The target here is an ester cyclase, or perhaps one domain of it, and its chain reads: MNEPSQATATASMYKQYIACLNARAWNELSEFVAADVIHNGRPLGVDGYRAMLEENFRDIPDLHFNADLVVANESHVASRLRFDCTPVQEFLGVPVNGRRVVFHEHAFYTLREGKIAEVFSLIDKTAVEAQVRP
The binder is a nanobody, numbered straight along the chain shown, and it starts out as: QVQLQESGGGLVQPGGSLRLSCAASGSFDRILLMGWYRQAPGKQREQVATITSRGYIKYADSVKGRFTISRDNAKNTVYLQMNSLKPEDTAVYYCNANADISEVYMDDSWGQGTQVTVSS

Computed backbone of the complex, before any changes:
Amino acid sequence: MNEPSQATATASMYKQYIACLNARAWNELSEFVAADVIHNGRPLGVDGYRAMLEENFRDIPDLHFNADLVVANESHVASRLRFDCTPVQEFLGVPVNGRRVVFHEHAFYTLREGKIAEVFSLIDKTAVEAQVRP
Amino acid sequence: QVQLQESGGGLVQPGGSLRLSCAASGSFDRILLMGWYRQAPGKQREQVATITSRGYIKYADSVKGRFTISRDNAKNTVYLQMNSLKPEDTAVYYCNANADISEVYMDDSWGQGTQVTVSS
Repeated sequence: MNEPSQATATASMYKQYIACLNARAWNELSEFVAADVIHNGRPLGVDGYRAMLEENFRDIPDLHFNADLVVANESHVASRLRFDCTPVQEFLGVPVNGRRVVFHEHAFYTLREGKIAEVFSLIDKTAVEAQVRP
Repeated sequence: QVQLQESGGGLVQPGGSLRLSCAASGSFDRILLMGWYRQAPGKQREQVATITSRGYIKYADSVKGRFTISRDNAKNTVYLQMNSLKPEDTAVYYCNANADISEVYMDDSWGQGTQVTVSS
């Protein structure tokens, strides 16, 4: 039986990570995220990363991660995440205020020793603005 | 694509019990997560109980000690045993699954929902 490629193993780890977020399995987050993780240049560490995610679920109680496309090699993941959710207040400076919005996040992840060590994330704010424009 | 078939909803008196089941079928490499969410009229959908392929279980605080999630991996089926039911448990209950389909694709599937009504 052949071993899976590093790309296949990385993509599998990432999808398990997304499932962990959807399960809100915060006690298992450190299995996927490095203790010293950096998010968009901020050295949050895994505790800060968890706090950010918990805040996101408070602001968007129906938040659910859907990975529409995953591209991976041994050291990186790129993903397109689709969200269809209802931010209760302001979101990304936009007064969404309980309206349902559909948008995407595009993210690049650098792995170290099989864990996410750095995240570069961009959310399509323009799509959010267009859906709440008066 | 994953298809989810739910059963077990219904009408029950306060203090009663119900057992929900949800079977996953279709084309997938493996199930990464299965679980139950619910939505009451005028409220957003909320997590009730989830179980990952690694065996991690999460319950909403409002159901801890009363609800138990379990799975049968051979049948790709998840169960929700709901005991000591209260009127505030009244909702449509949705099954959800995250599945590994291929190297580049992950499926996120939802059932059609099953109504649970707790009233005298």

In its starting pose, the nanobody lies across the target's helices and reaches one of its strands. Leu32 and Leu33 in the first loop rest on the helix around the target's Lys15, Ala19 and Asn22. The second loop sits over the stretch from Arg24 to Glu31, where Arg54 forms a salt bridge with the target's Glu31. The long third loop does the most: Asp100 pairs with Lys15, Asn98 hydrogen-bonds to Asn22, Met106 nestles among Lys15, Ile18, Ala19 and Ala67, and Val104 pairs backbone to backbone with the target's Val70. Everything below is computed, not measured: the interfaces are modelled, and the binding effects come from scoring those models.

Val104 sits at the tip of the third loop, beside the target's Val70. So if I introduce V104D, does predicted binding go down? No, it goes up, and the mutant becomes the incumbent. The backbone pairing with Val70 survives, so what changes is the side chain, from greasy to charged. Nearby, the binder's Gln44 now packs against the target's Thr86, while Lys58 loses its bond to the backbone of Arg24. These contacts don't clearly explain the gain.

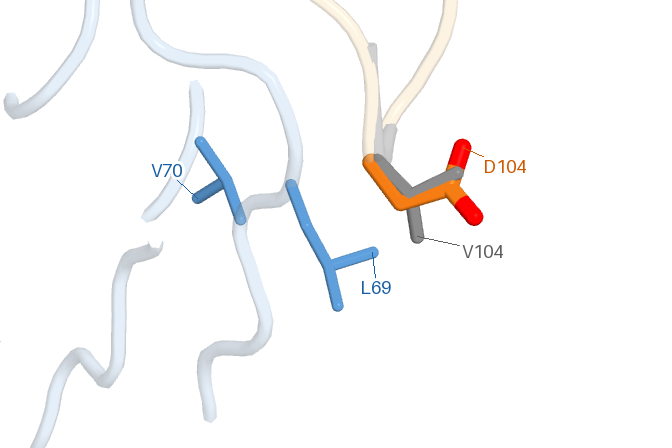
V104D beside the target's Leu69 and Val70, with the old side chain in gray, the new one in orange and the target in blue. The close-ups each come from a single predicted structure, whose polar contacts are dashed; a bond that most other predictions lack is treated as absent in the text.

Tyr56 is in the second loop, lying on the target's Ala25 and Glu28. In terms of predicted binding, is the Y56H variant an improvement or a regression over the incumbent? Neither; it performs on par, and the incumbent stays. Histidine rests on the same two residues. One aromatic ring replaces another, which probably explains why so little changes.

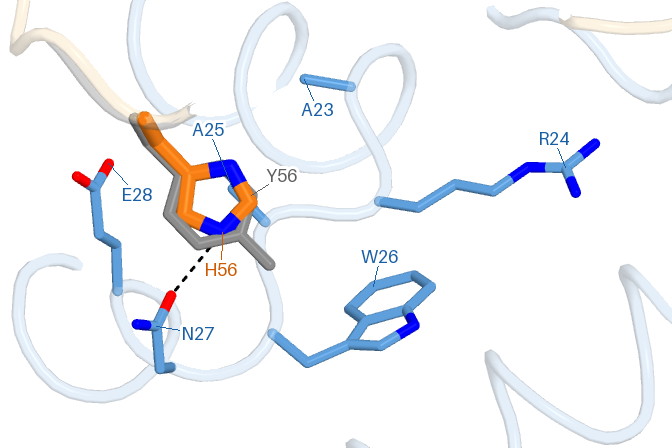
Y56H over the target's Ala23 to Glu28 stretch.

Arg54, also in the second loop, packs on the target's Glu28 and bridges to Glu31. What happens to predicted binding in the R54Y variant? It likely goes down, by a large margin, so the edit is dropped. The model cannot settle where Tyr54 goes, so its new contacts can't be read. What is certain is that tyrosine has no positive charge to offer two acidic neighbours, which may be the problem.

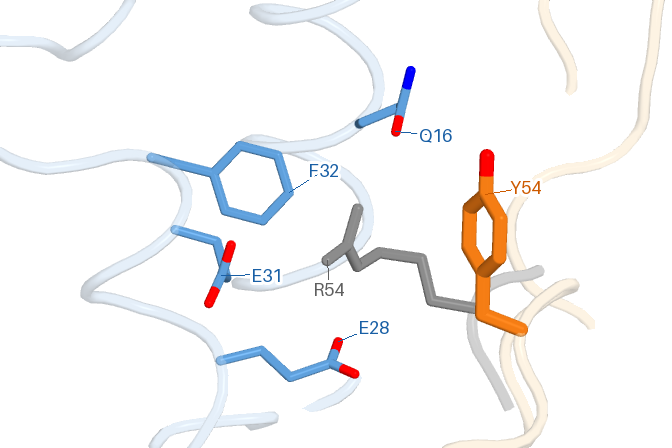
R54Y, laid onto the earlier design's pose, near the target's Gln16, Glu28, Glu31 and Phe32.

Back at the tip of the third loop, position 104 now holds aspartate. So if I introduce D104F, does predicted binding go down? No, it holds steady, and Asp104 stays in the incumbent. Phe104 keeps the backbone pairing with the target's Val70. Around it, Tyr105 gains packing on Leu69, while Glu103 lets go of Thr8 and Gln44 of Thr86. The gains and losses may simply offset each other.

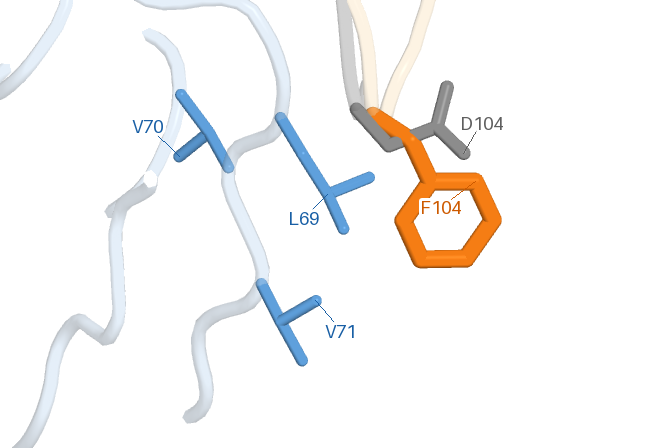
D104F beside the target's Leu69, Val70 and Val71.

Arg30 is in the first loop, only grazing the target's Gln16, while Ser102 in the third loop holds Lys15 through its backbone. In terms of predicted binding, is the R30Y + S102P variant an improvement or a regression over the incumbent? A regression, and a large one, so the incumbent stands. Tyr30 actually gains hydrogen bonds to the target's Ser12 and Gln16, but Pro102 loses the hold on Lys15, and Glu103 loses Thr8. Proline is stiff and has less capacity for backbone hydrogen bonding, so it is a plausible culprit, though the two edits are not separated here.

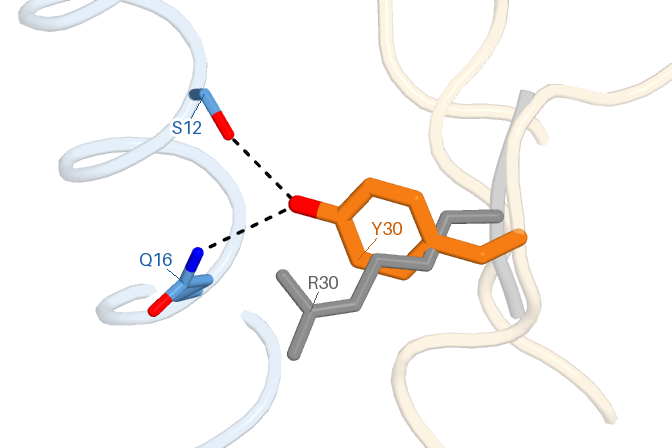
R30Y near the target's Ser12 and Gln16.

Position 56 comes up again, with Tyr56 still packing on the target's Ala25 and Glu28. What happens to predicted binding in the Y56S variant? It likely goes up, and this mutant is the new incumbent. Ser56 gives up Ala25 but hydrogen-bonds to the target's Asn27 and Glu28. Its neighbour Thr52 also picks up a hydrogen bond to Glu28. A small hydroxyl probably suits this polar patch better than a ring that only packs.

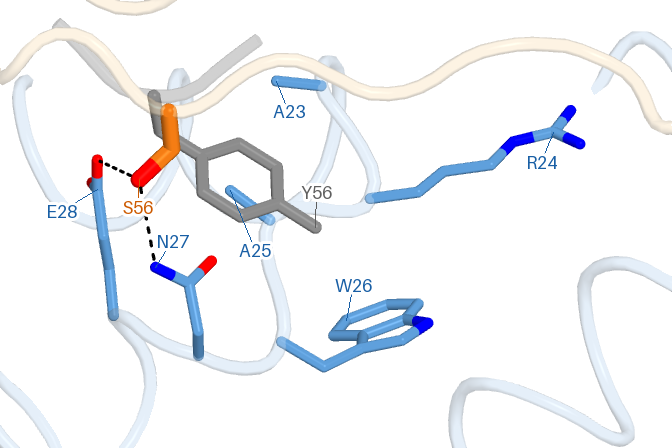
Y56S over the target's Ala23 to Glu28 stretch.

The next mutant puts the ring back at 56 and also changes Asn98, the third-loop residue bonded to the target's Asn22. So if I introduce S56Y + N98L, does predicted binding go down? Yes, it drops sharply, and the incumbent is kept. Tyr56 returns to packing on Ala25 and Glu28 without hydrogen bonds, and Leu98 packs on Ala19 instead of bonding to Asn22. Tyr37 loses its bond to the backbone of Asn22 too. Both edits trade polar contacts for packing, which may be the common fault, but this mutant can't apportion the blame.

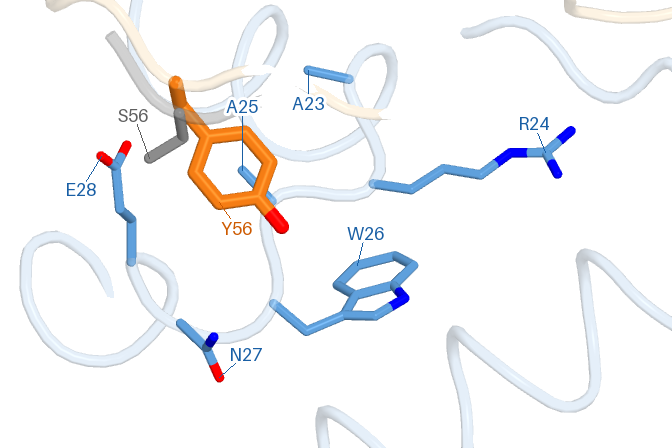
S56Y over the target's Ala23 to Glu28 stretch.

Arg54 still bridges to the target's Glu31, and Tyr105 in the third loop packs on Asp68. In terms of predicted binding, is the R54I + Y105V variant an improvement or a regression over the incumbent? A regression, again a large one, and neither edit is carried forward. Neither new side chain has a position the model is sure of. Isoleucine cannot answer the charge on Glu28 and Glu31, which probably hurts, but the share owed to Y105V is unknown.

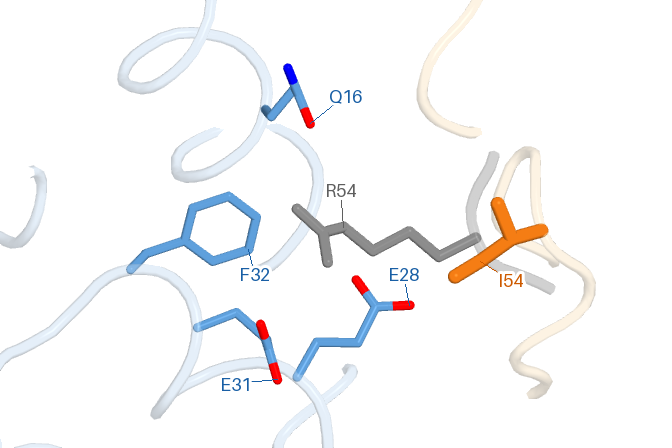
R54I, laid onto the earlier design's pose, near the target's Gln16, Glu28, Glu31 and Phe32.

Now Asn98 changes by itself. What happens to predicted binding in the N98L variant? It likely goes down, and far down, so Asn98 stays. Leu98 packs on the target's Ala19 and Asn22, but the hydrogen bond to Asn22 is gone. Leucine's side chain cannot hydrogen-bond, so the likely cost is a polar asparagine left facing a greasy partner.

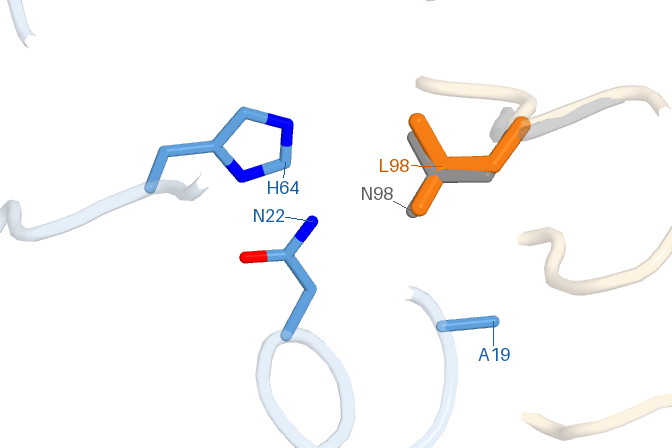
N98L near the target's Ala19, Asn22 and His64.

Arg54 can also be swapped for something polar but uncharged. So if I introduce R54N, does predicted binding go down? Yes, it drops heavily, and the incumbent keeps its arginine. The model finds no settled place for Asn54 either. Asparagine is polar, yet it is shorter than arginine and carries no charge, so polarity alone is probably not enough beside the target's Glu28 and Glu31.

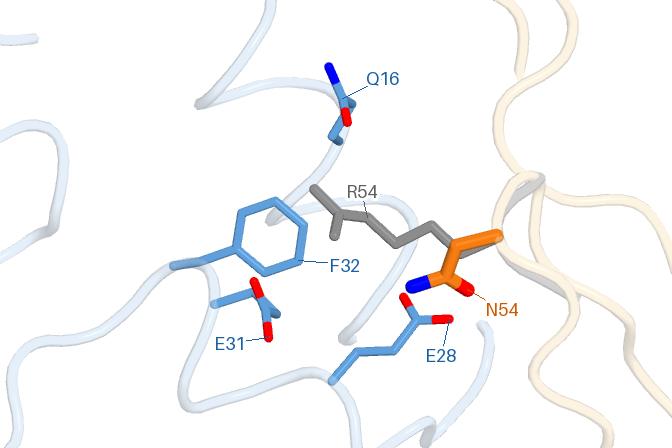
R54N, laid onto the earlier design's pose, near the target's Gln16, Glu28, Glu31 and Phe32.

Tyr105 and Met106 are neighbours in the third loop, the first on the target's Asp68, the second on Lys15 and Ile18 with a backbone pairing to Ala67. In terms of predicted binding, is the Y105E + M106I variant an improvement or a regression over the incumbent? A regression, and a severe one; the incumbent is unchanged. Glu105 makes only faint contact, and Ile106 keeps its packing but loses the pairing with Ala67. Placing a negative charge near Asp68 may well hurt, though the pair of edits leaves that unproven.

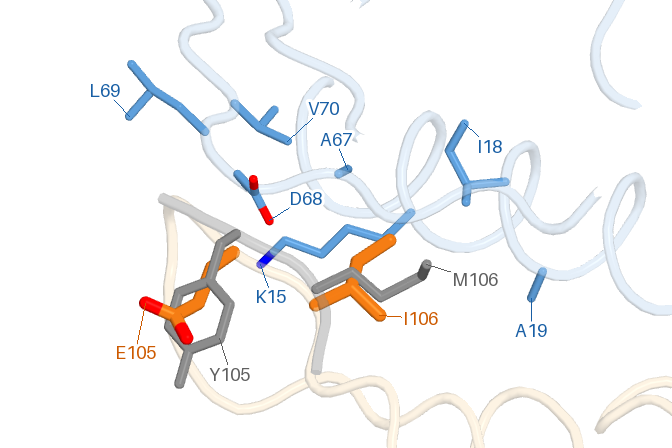
Y105E + M106I among the target's Lys15, Ile18, Ala19 and Ala67 to Val70.

Asp108, near the end of the third loop, hydrogen-bonds to the target's His64. What happens to predicted binding in the D108N variant? It likely stays put, and the incumbent remains as it was. Asn108 keeps His64 and adds a hydrogen bond to Asn66, while Met106 gives up its backbone pairing with Ala67 but packs on that residue instead. It seems a polar side chain is enough here, with or without the charge.

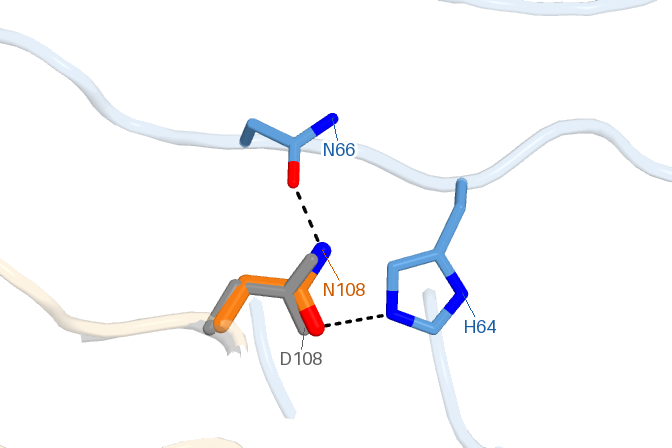
D108N near the target's His64 and Asn66.

Met106 is next, this time without a second edit. So if I introduce M106I, does predicted binding go down? Yes, it falls a long way, and methionine stays. Ile106 still packs on the target's Lys15 and Ile18, but its backbone now bonds to His64 instead of pairing with Ala67. The D108N mutant lost that same pairing at no clear cost, so the likelier trouble is shape: isoleucine is branched and stubbier than the long, flexible methionine.

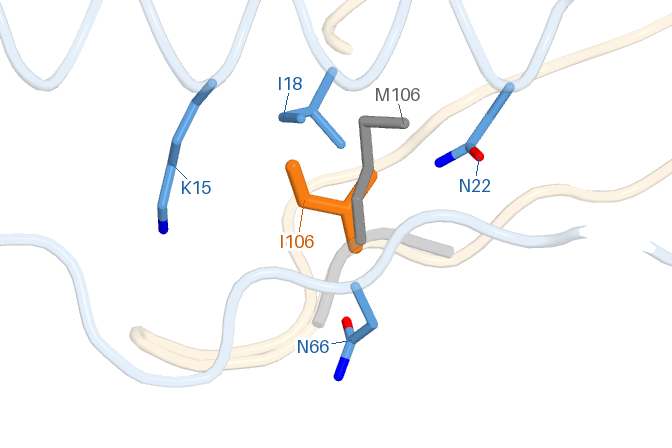
M106I near the target's Lys15, Ile18, Asn22 and Asn66, with the old binder laid onto the new pose.

Thr50, at the base of the second loop, packs on the target's Ala23 and hydrogen-bonds to its backbone. In terms of predicted binding, is the T50W variant an improvement or a regression over the incumbent? A regression, by a wide margin, so threonine is kept. Trp50 still packs on Ala23 but loses the hydrogen bond, and Tyr37 shifts its own bond from the backbone of Asn22 to His64. A side chain this bulky probably disturbs a snug spot.

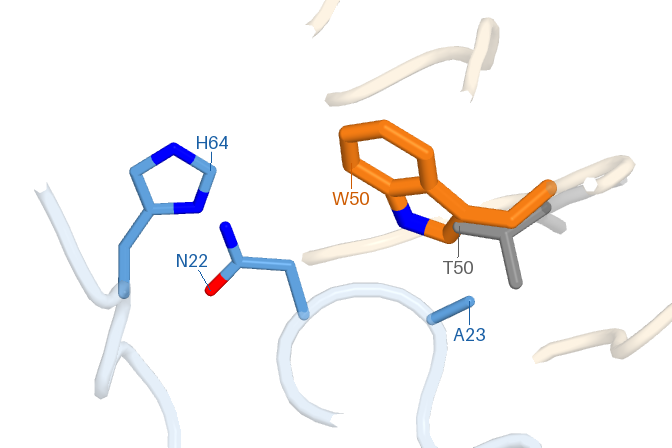
T50W near the target's Asn22, Ala23 and His64.

Lys58, in the second loop, lies against the target's Arg24, while Ile101 in the third loop has no steady contact. What happens to predicted binding in the K58I + I101V variant? It likely goes up, and this mutant takes over as the incumbent. Ile58 packs on Ala25 instead, and Val101 still touches nothing steadily. Moving a positive charge away from Arg24 may help, but the edits came together, so the credit stays shared.

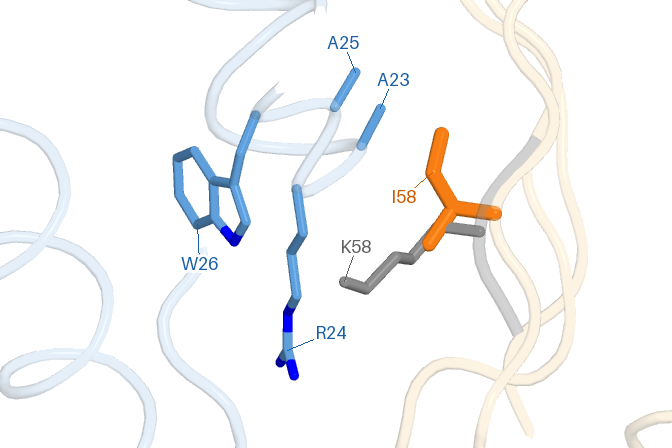
K58I near the target's Ala23, Arg24, Ala25 and Trp26.

Asp104 is tested with another aromatic. So if I introduce D104Y, does predicted binding go down? No, it holds steady, and the incumbent keeps aspartate. Tyr104 preserves the backbone pairing with the target's Val70, just as phenylalanine did. Tyr105 moves from Asp68 to Leu69, and Arg54 loses its packing on Phe32. The preserved pairing may be why this position is so forgiving.

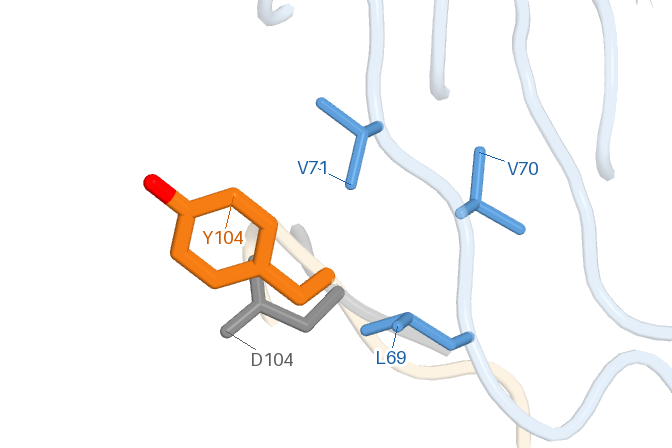
D104Y beside the target's Leu69, Val70 and Val71.

Glu103, in the third loop, packs on the target's Thr8. In terms of predicted binding, is the E103D variant an improvement or a regression over the incumbent? Neither; the two are level, and Glu103 stays. Asp103 still packs on Thr8 and adds a hydrogen bond to it. The charge is the same and the side chain only slightly shorter, which fits the flat result.

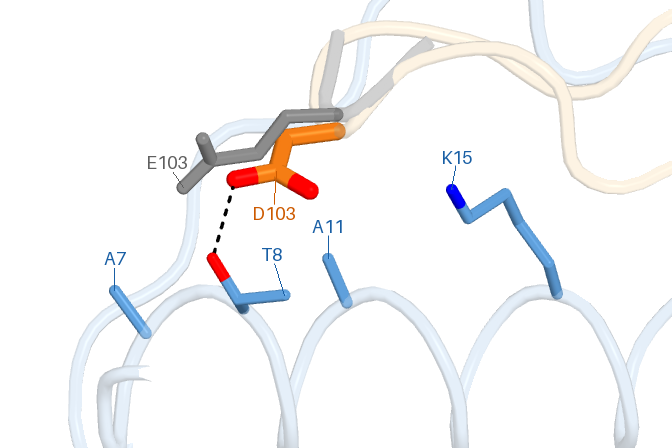
E103D near the target's Ala7, Thr8, Ala11 and Lys15.

The overall best is therefore the incumbent carrying V104D, Y56S, K58I and I101V, predicted to bind far better than the starting design: QVQLQESGGGLVQPGGSLRLSCAASGSFDRILLMGWYRQAPGKQREQVATITSRGSIIYADSVKGRFTISRDNAKNTVYLQMNSLKPEDTAVYYCNANADVSEDYMDDSWGQGTQVTVSS

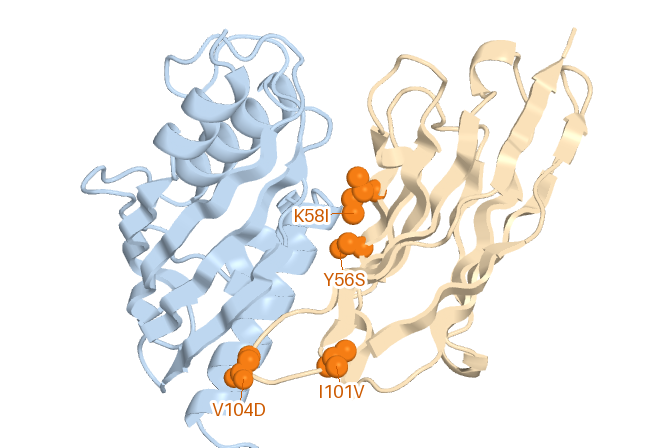
The whole final complex, with the target in pale blue, the binder in pale orange and the side chains that differ from the start as orange spheres.

What does this target want from a binder? Over its acidic patch at Glu28 and Glu31, the predictions favor a long, positively charged side chain: arginine at 54 outdoes tyrosine and asparagine, and isoleucine also fails, though alongside a second edit. Next to it, position 56 favors a small hydroxyl that can hydrogen-bond to Asn27 and Glu28 over a ring that only packs. Against Asn22, the predictions favor a side chain at 98 that can hydrogen-bond; avoid leucine. Beside Ala23, position 50 favors compact threonine over bulky tryptophan.

Against Lys15 and Ile18, position 106 favors flexible methionine over branched isoleucine. Other spots are looser. Position 104 accepts aspartate, phenylalanine or tyrosine about equally, with aspartate ahead of the original valine, and the backbone pairing with Val70 holds in every case. Either acid serves at 103 near Thr8, and aspartate or asparagine at 108 by His64.

Some lessons stay tentative. Isoleucine at 58, near Arg24 and Ala25, looks better than lysine, but it arrived with I101V. Proline at 102 and the changes tried at 105 look risky, yet each came with another edit. Asp100's salt bridge to Lys15 and the packing of Leu32 and Leu33 persist in the final model, but no edit tests them, so keeping them is a sensible default rather than a demonstrated need.